One leucine on this target offers a binder two kinds of grip: a greasy side chain to lean against, and an exposed backbone to pair with. It lies in a loop of an MBL fold metallo-hydrolase from Coriobacteriales, and our starting point is a 72-residue minibinder modelled against it. Every structure and every verdict on binding here comes from computation, with no experimental measurement behind it.

Target sequence: MTPTLHLSVLASGSKGNAAVVEGPRGSLLIDCGLSWRELTRRAESAGVELRKVTAAILTHEHGDHCSGLGVVRRNLSCELITTAGTAAASRRLLDVPFSLVRHDEAFEVCGMRVELFPTSHDVSDPVGLRLSVANEGDEPQDALGWCTDTGFLTAEALGALRGCRILGIEANHDTSMLAHGPYPSFLKSRVGGETGHLSNAQCAAALPQLVGEGTETVVALHLSQKNNTPGACIRELSEALGAQPLGPQEVSAGSLAEARGRDGSLTICVAGQDEPLVVW

Starting binder: MAVSEEEFEEELEEVERLTPRYSSQFRVFPRRGRESASRRRERDRALEELITALIFRFLYQEMLEEFERRAR

The leucine is the target's Leu100. In the starting model, the loop between the binder's first and second helices runs alongside it, hydrogen bonding to the backbone of Phe98 and Leu100. The binder's second helix lies across a largely nonpolar patch that includes the target's Ala84 and Leu94. Around the edges are the target's charged Glu79, Arg91, Arg102, Glu105 and Glu108. Each round makes one mutation in the best design so far.

## Round 1: Arg27

The mutation p.Arg27Tyr is predicted to weaken binding sharply. The binder's Arg27 sits in the loop, forming a salt bridge with the target's Glu79 while its backbone pairs with Phe98 and Leu100. With tyrosine there, the binder cannot be placed reliably, so its new contacts are unknown. Tyrosine has a backbone too, but no positive charge, which suggests that the salt bridge helps hold the loop in register.

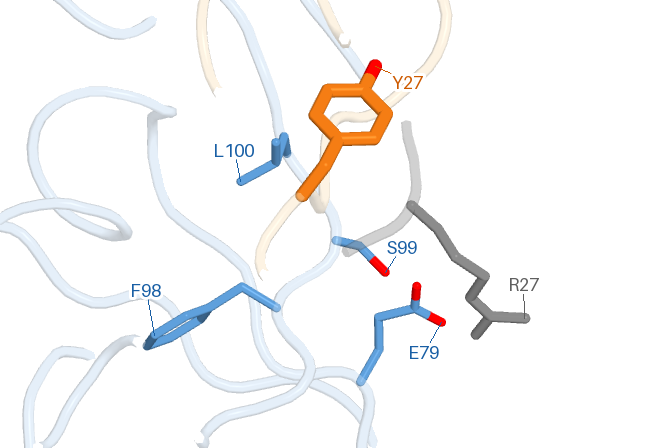
p.Arg27Tyr laid onto the earlier design's pose near the target's Glu79, Phe98, Ser99 and Leu100, with the old side chain gray, the new one orange and target residues blue. These views use one predicted model apiece and draw its polar contacts as dashes; the text follows the consensus of the predictions, so the two can differ.

## Round 2: Leu47

The calculation strongly disfavors p.Leu47Lys. From the second helix, the binder's Leu47 rests against the target's Leu100 and Arg102, and the lysine variant finds no dependable binding position. A positive charge is probably unwelcome between a hydrophobic side chain and an arginine.

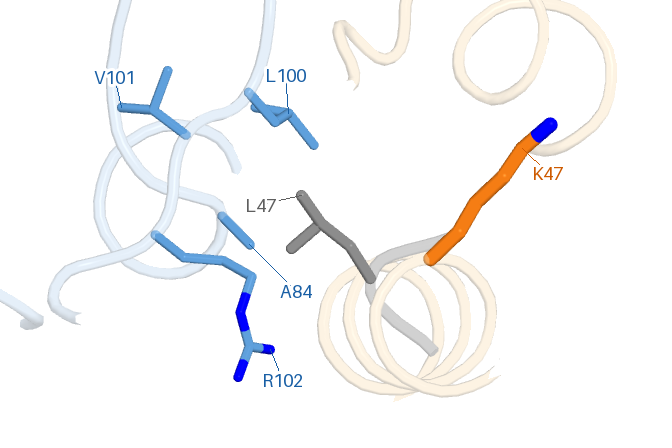
p.Leu47Lys beside the target's Ala84, Leu100, Val101 and Arg102.

## Round 3: Leu59

By the score, p.Leu59Glu is far inferior. The binder's Leu59, farther along the second helix, only grazes the target's Arg91. A glutamate might seem a natural partner for that arginine, yet the model yields no trustworthy complex. So faint an original contact does not explain so large a loss.

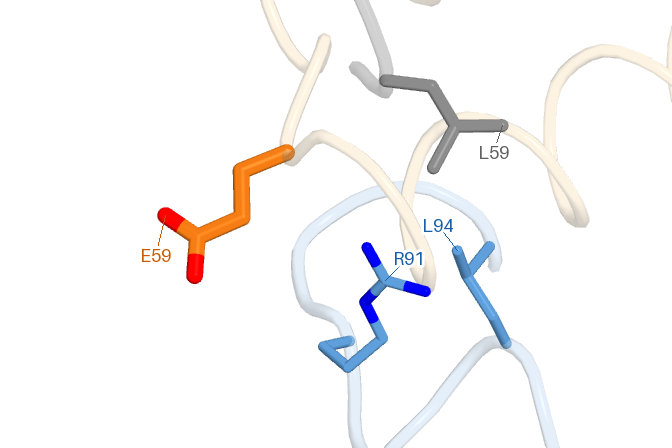
p.Leu59Glu superimposed on the earlier pose, with the target's Arg91 and Leu94.

## Round 4: Phe26

With p.Phe26Tyr, predicted binding is much weaker. The binder's Phe26 reaches from the loop into a hydrophobic pocket made by the target's Ala87, Leu94, Phe98 and Leu100. Tyrosine adds only a hydroxyl, but the binder's placement becomes uncertain. The pocket may have neither room nor a hydrogen-bonding partner for the extra group.

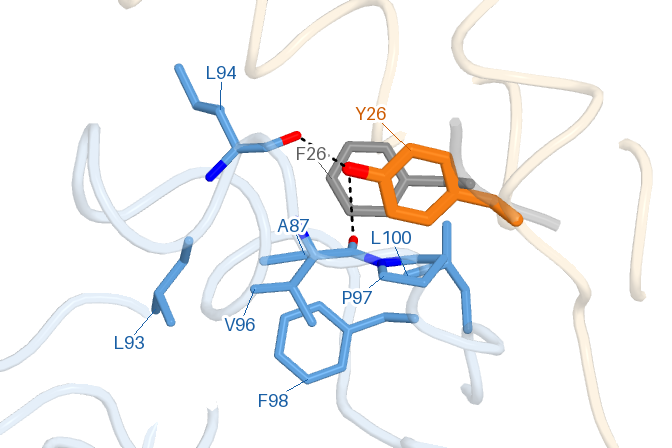
p.Phe26Tyr among target residues including Ala87, Leu94, Phe98 and Leu100.

## Round 5: Glu35

The mutation p.Glu35Asn is heavily disfavored by the calculation. The binder's Glu35 is a loop residue with no persistent target contact, and yet the asparagine variant has no reliable docked arrangement. The contacts offer no explanation, though an effect on the loop's own shape is possible.

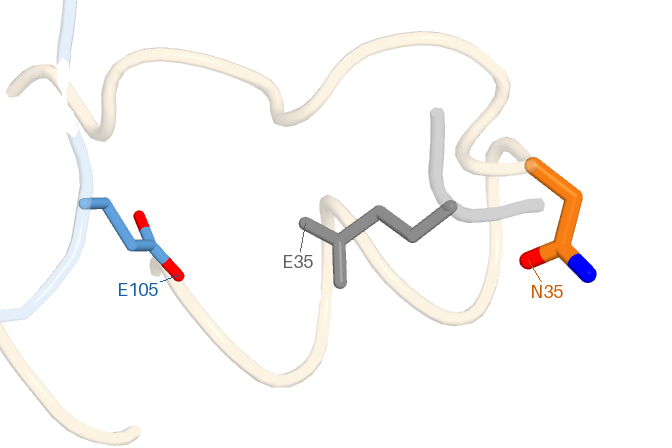
p.Glu35Asn overlaid on the earlier pose, with the target's Glu105.

## Round 6: Leu59

Next, p.Leu59Ile is predicted to weaken binding greatly. Isoleucine keeps the size and greasiness of the binder's Leu59, which just brushes the target's Arg91, but again no convincing complex emerges. Since both a charged and a nonpolar replacement fare badly, leucine's particular shape may matter to the binder's own fold. That remains a guess.

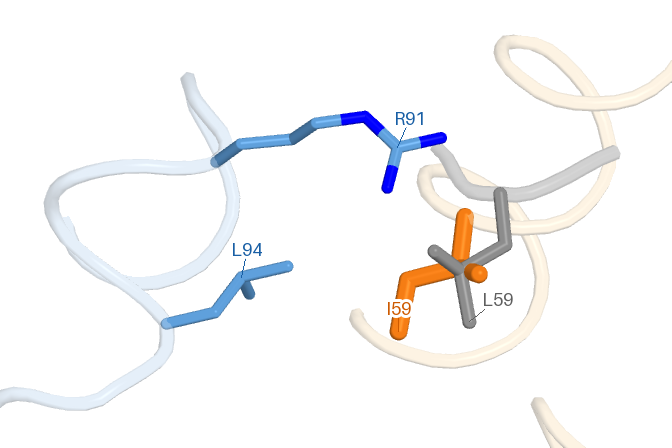
p.Leu59Ile near the target's Arg91 and Leu94.

## Round 7: Leu54

The variant p.Leu54Gly is markedly inferior by the score. The binder's Leu54, in the second helix, covers the target's Ala84, whereas glycine makes only a glancing contact with Ala88. The salt bridge from the binder's Arg32 to the target's Glu108 also disappears. Glycine removes the side chain and tends to destabilize helices, and either effect could contribute.

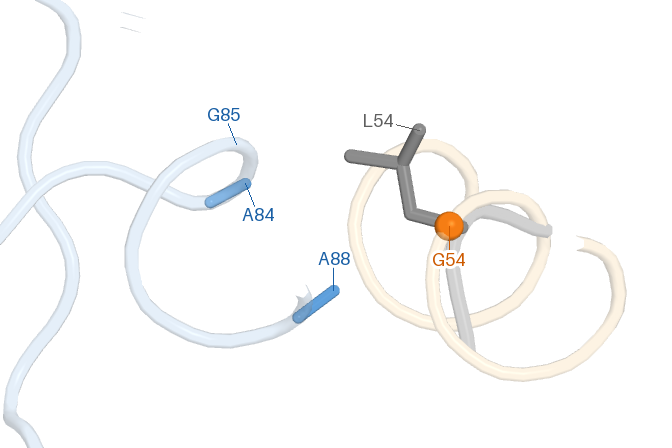
p.Leu54Gly facing the target's Ala84, Gly85 and Ala88.

## Round 8: Arg43

The calculation comes down hard against p.Arg43Tyr. In the second helix, the binder's Arg43 has mixed surroundings: it lies against the target's Glu105 and forms a salt bridge with it, but also approaches the like-charged Arg102. The tyrosine variant cannot be docked with confidence. This mutation changes both charge and shape, so by itself it cannot say which matters.

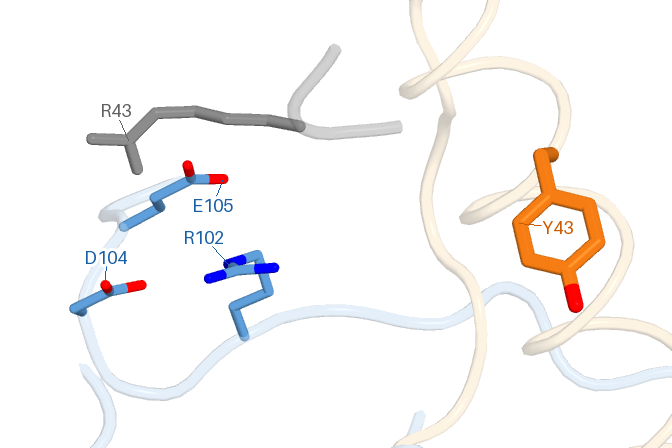
p.Arg43Tyr laid onto the earlier pose beside the target's Arg102, Asp104 and Glu105.

## Round 9: Arg43

With p.Arg43Val, predicted binding is essentially unchanged. Valine gives up the salt bridge to the target's Glu105, escapes the repulsion from Arg102 and nestles against that arginine instead. The link between the binder's Arg32 and the target's Glu108 is lost too. Gains and losses may cancel. Since the positive charge is dispensable, tyrosine's trouble more likely comes from its bulky, rigid ring. The best design so far keeps Arg43.

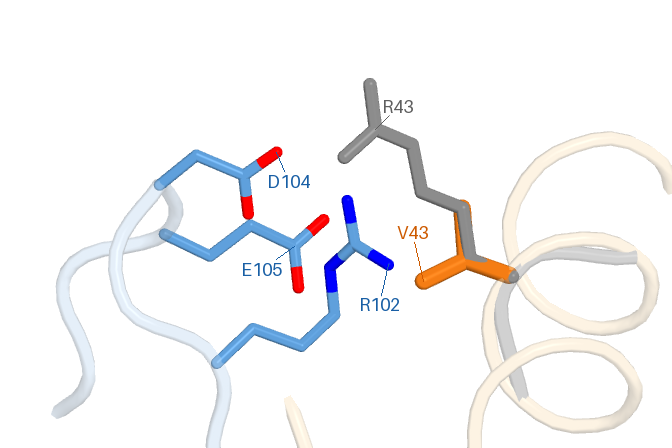
p.Arg43Val with the target's Arg102, Asp104 and Glu105.

## Round 10: Ile55

The mutation p.Ile55Tyr is predicted to weaken binding severely. The binder's Ile55 meets the target's Leu94 from the second helix, a simple pairing of aliphatic side chains. With tyrosine, the model settles on no credible placement, perhaps because the longer ring crowds the space between the two proteins.

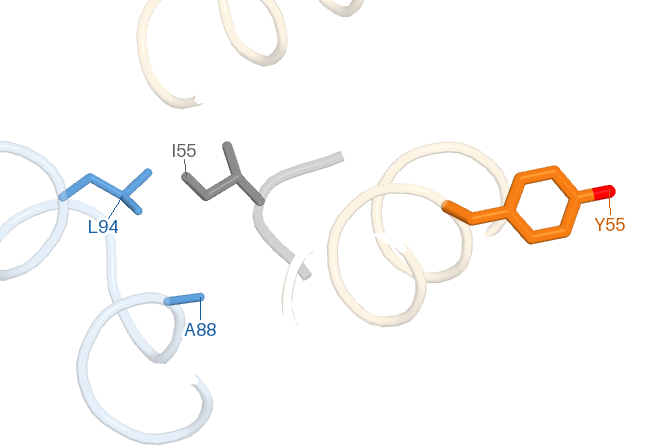
p.Ile55Tyr superimposed on the earlier pose, next to the target's Ala88 and Leu94.

## Round 11: Ile51

By the score, p.Ile51Ala is about level with the best design so far, and it is not kept. The binder's Ile51, in the second helix, presses against the target's Ala84 and Leu100, which alanine hardly reaches. The binder's Phe26 also loses touch with the target's Leu94. Neighboring binder residues such as Leu47 and Leu54 may supply enough hydrophobic contact to make up for a small side chain.

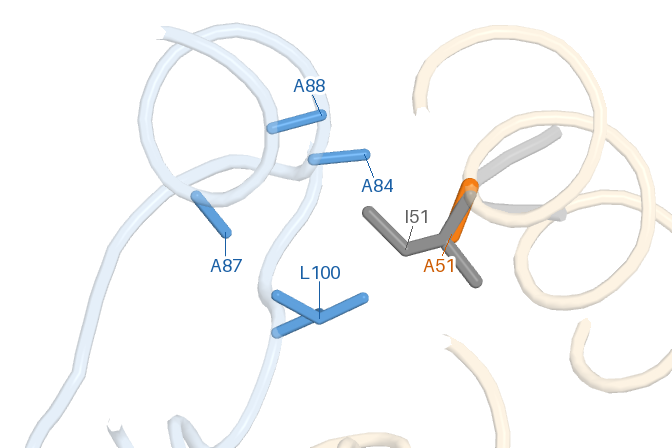
p.Ile51Ala near the target's Ala84, Ala87, Ala88 and Leu100.

## Round 12: Phe26

The calculation disfavors p.Phe26Leu by a wide margin. Leucine is hydrophobic, like the binder's Phe26, but gives no dependable model of the complex. The pocket among the target's Ala87, Leu94, Phe98 and Leu100 seems to need more than greasiness, and a smaller, branched side chain may fill it poorly.

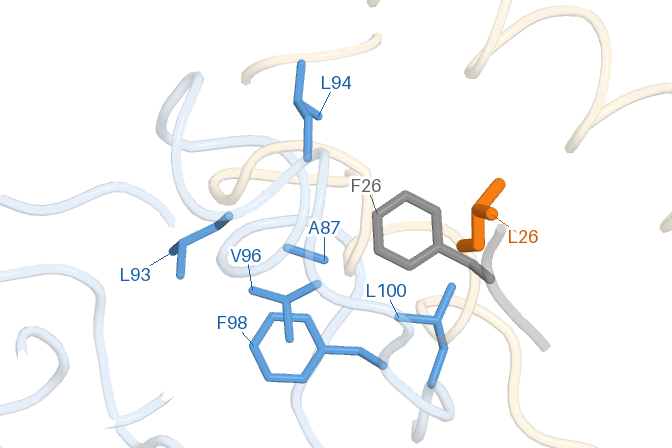
p.Phe26Leu overlaid on the earlier pose among target residues including Ala87, Leu94, Phe98 and Leu100.

## Round 13: Ala46

The mutation p.Ala46Thr is predicted to weaken binding. The binder's Ala46, in the second helix, lightly touches the target's Arg102, while threonine makes no lasting target contact. Elsewhere, the binder's Tyr22 loses its hydrogen bond to the target's Arg91. Threonine suits helices less well than alanine, so a small shift in the binder could be responsible.

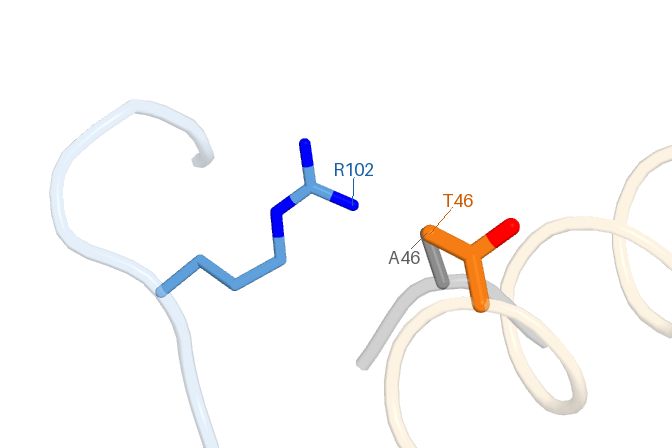
p.Ala46Thr beside the target's Arg102.

## Round 14: Phe26

The variant p.Phe26Trp is far inferior by the score. Tryptophan preserves the aromatic character of the binder's Phe26, but its larger ring system leaves the binding position unresolved. Taken with tyrosine and leucine, this suggests that the pocket beside the target's Leu94 and Phe98 closely matches a plain phenyl ring.

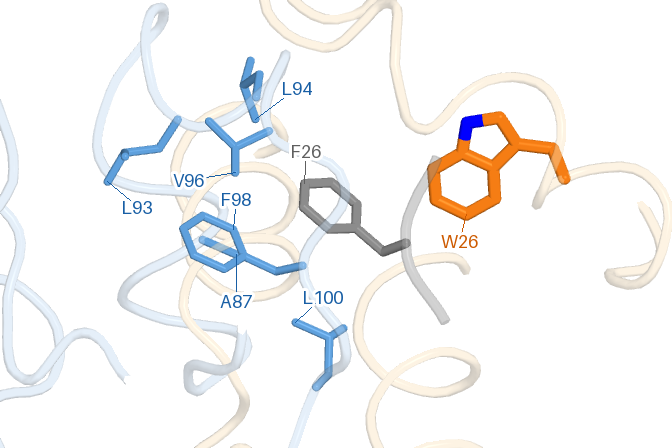
p.Phe26Trp laid onto the earlier pose, with target residues including Ala87, Leu94, Phe98 and Leu100.

## Round 15: Arg31

The mutation p.Arg31Gln is predicted to strengthen binding. In the loop, the binder's Arg31 forms a salt bridge with the target's Glu105. Glutamine gives up that charge pairing but stays against Glu105 and also reaches the target's Phe107. Meanwhile, the binder's Arg32 loses its salt bridge to Glu108, and its Arg43 no longer lies snugly against Glu105.

A shorter, neutral side chain may fit this edge better, especially with other binder arginines nearby, though the contacts alone do not establish why. Gln31 is carried forward in the new best design so far.

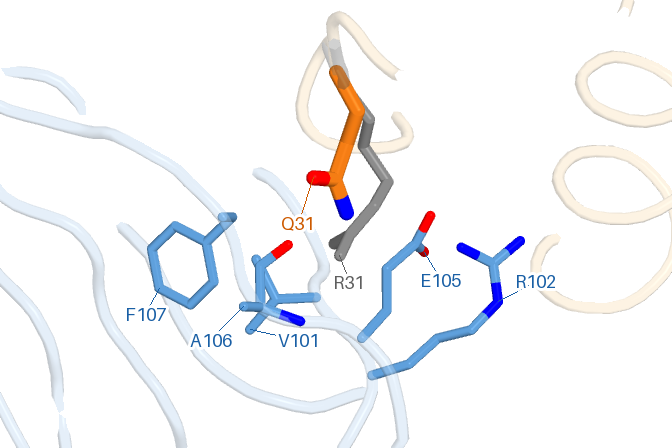
p.Arg31Gln with the target's Val101, Arg102, Glu105, Ala106 and Phe107.

## Round 16: Ile51

Added to the Gln31 design, p.Ile51Thr is neither favored nor disfavored by the calculation. Threonine keeps isoleucine's contact with the target's Leu100 but not with Ala84. The binder's Ile55 gains contact with the target's Leu94, while its Gln31 slips away from Phe107 and its Leu50 from Ala84. As with alanine, the interface appears to absorb a smaller residue here without benefit. Ile51 stays.

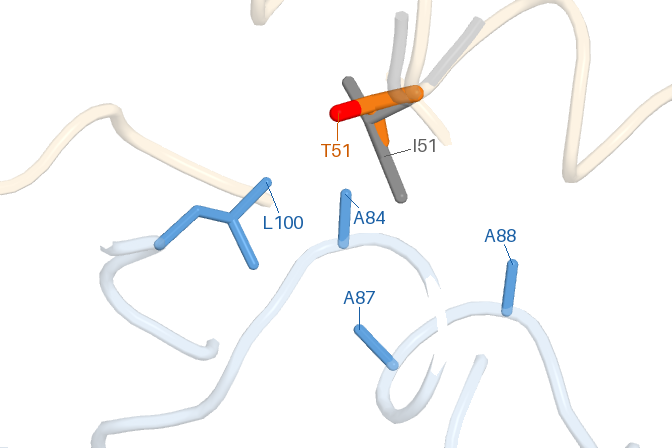
p.Ile51Thr near the target's Ala84, Ala87, Ala88 and Leu100.

## Round 17: Gln25

Also made on the Gln31 design, p.Gln25Asn is superior by the score. The binder's Gln25, in the first helix, only skims the target's Leu94, Asp95 and Pro97. Asparagine, shorter by one methylene, forms a hydrogen bond to the backbone of Leu94. The shorter reach probably puts the amide where it can make a defined interaction, and the mutation is kept.

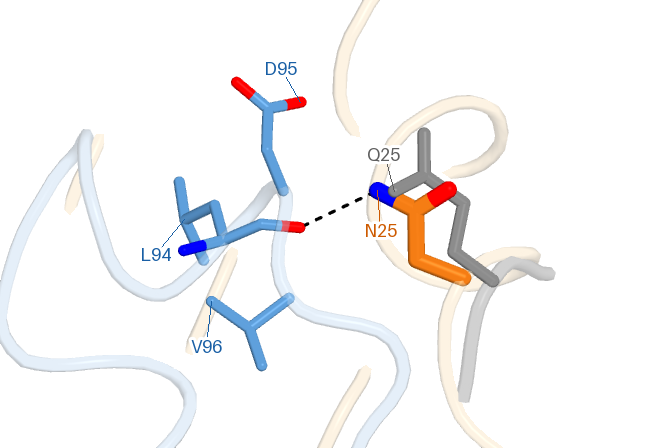
p.Gln25Asn beside the target's Leu94, Asp95 and Val96.

## The resulting design

The best design overall combines p.Arg31Gln and p.Gln25Asn, and it is predicted to bind more strongly than the starting binder.

Final binder: MAVSEEEFEEELEEVERLTPRYSSNFRVFPQRGRESASRRRERDRALEELITALIFRFLYQEMLEEFERRAR

Its interface is modelled with confidence. In this model, the binder's Gln31 hydrogen bonds to the backbone of the target's Ala106, so both new amides engage target backbone. The target's Glu105 forms salt bridges with the binder's Arg40 and Arg43.

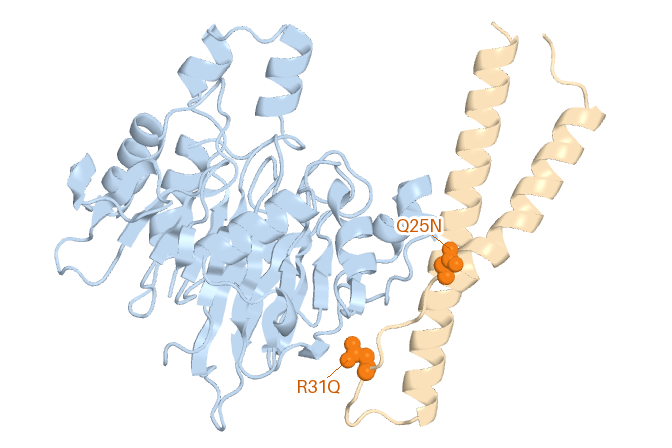
The whole final complex, with the target pale blue, the binder pale orange and the side chains that differ from the start as orange spheres.

## What this target wants

The predictions favor a binder loop that pairs with the backbone of the target's Phe98 and Leu100, with phenylalanine at binder position 26 filling the hydrophobic pocket and arginine at 27 meeting the target's Glu79. On either side, they favor neutral amides within reach of target backbone: asparagine at 25 and glutamine at 31. The binder's Tyr22, Phe29, Phe58 and Glu62 also contribute contacts, but their importance is untested.

Along the binder's second helix, the predictions favor aliphatic side chains at 47, 54 and 55, facing the target's Leu100, Ala84 and Leu94, and alanine over threonine at 46. Position 51 tolerates alanine or threonine, and 43 tolerates valine. The changes to avoid, by the calculation, are swapping out Phe26, putting lysine at 47 or glycine at 54, and placing tyrosine at 27, 43 or 55. The binder's Glu35 and Leu59 also call for caution: they make little contact with the target, yet every replacement tried is predicted to be costly.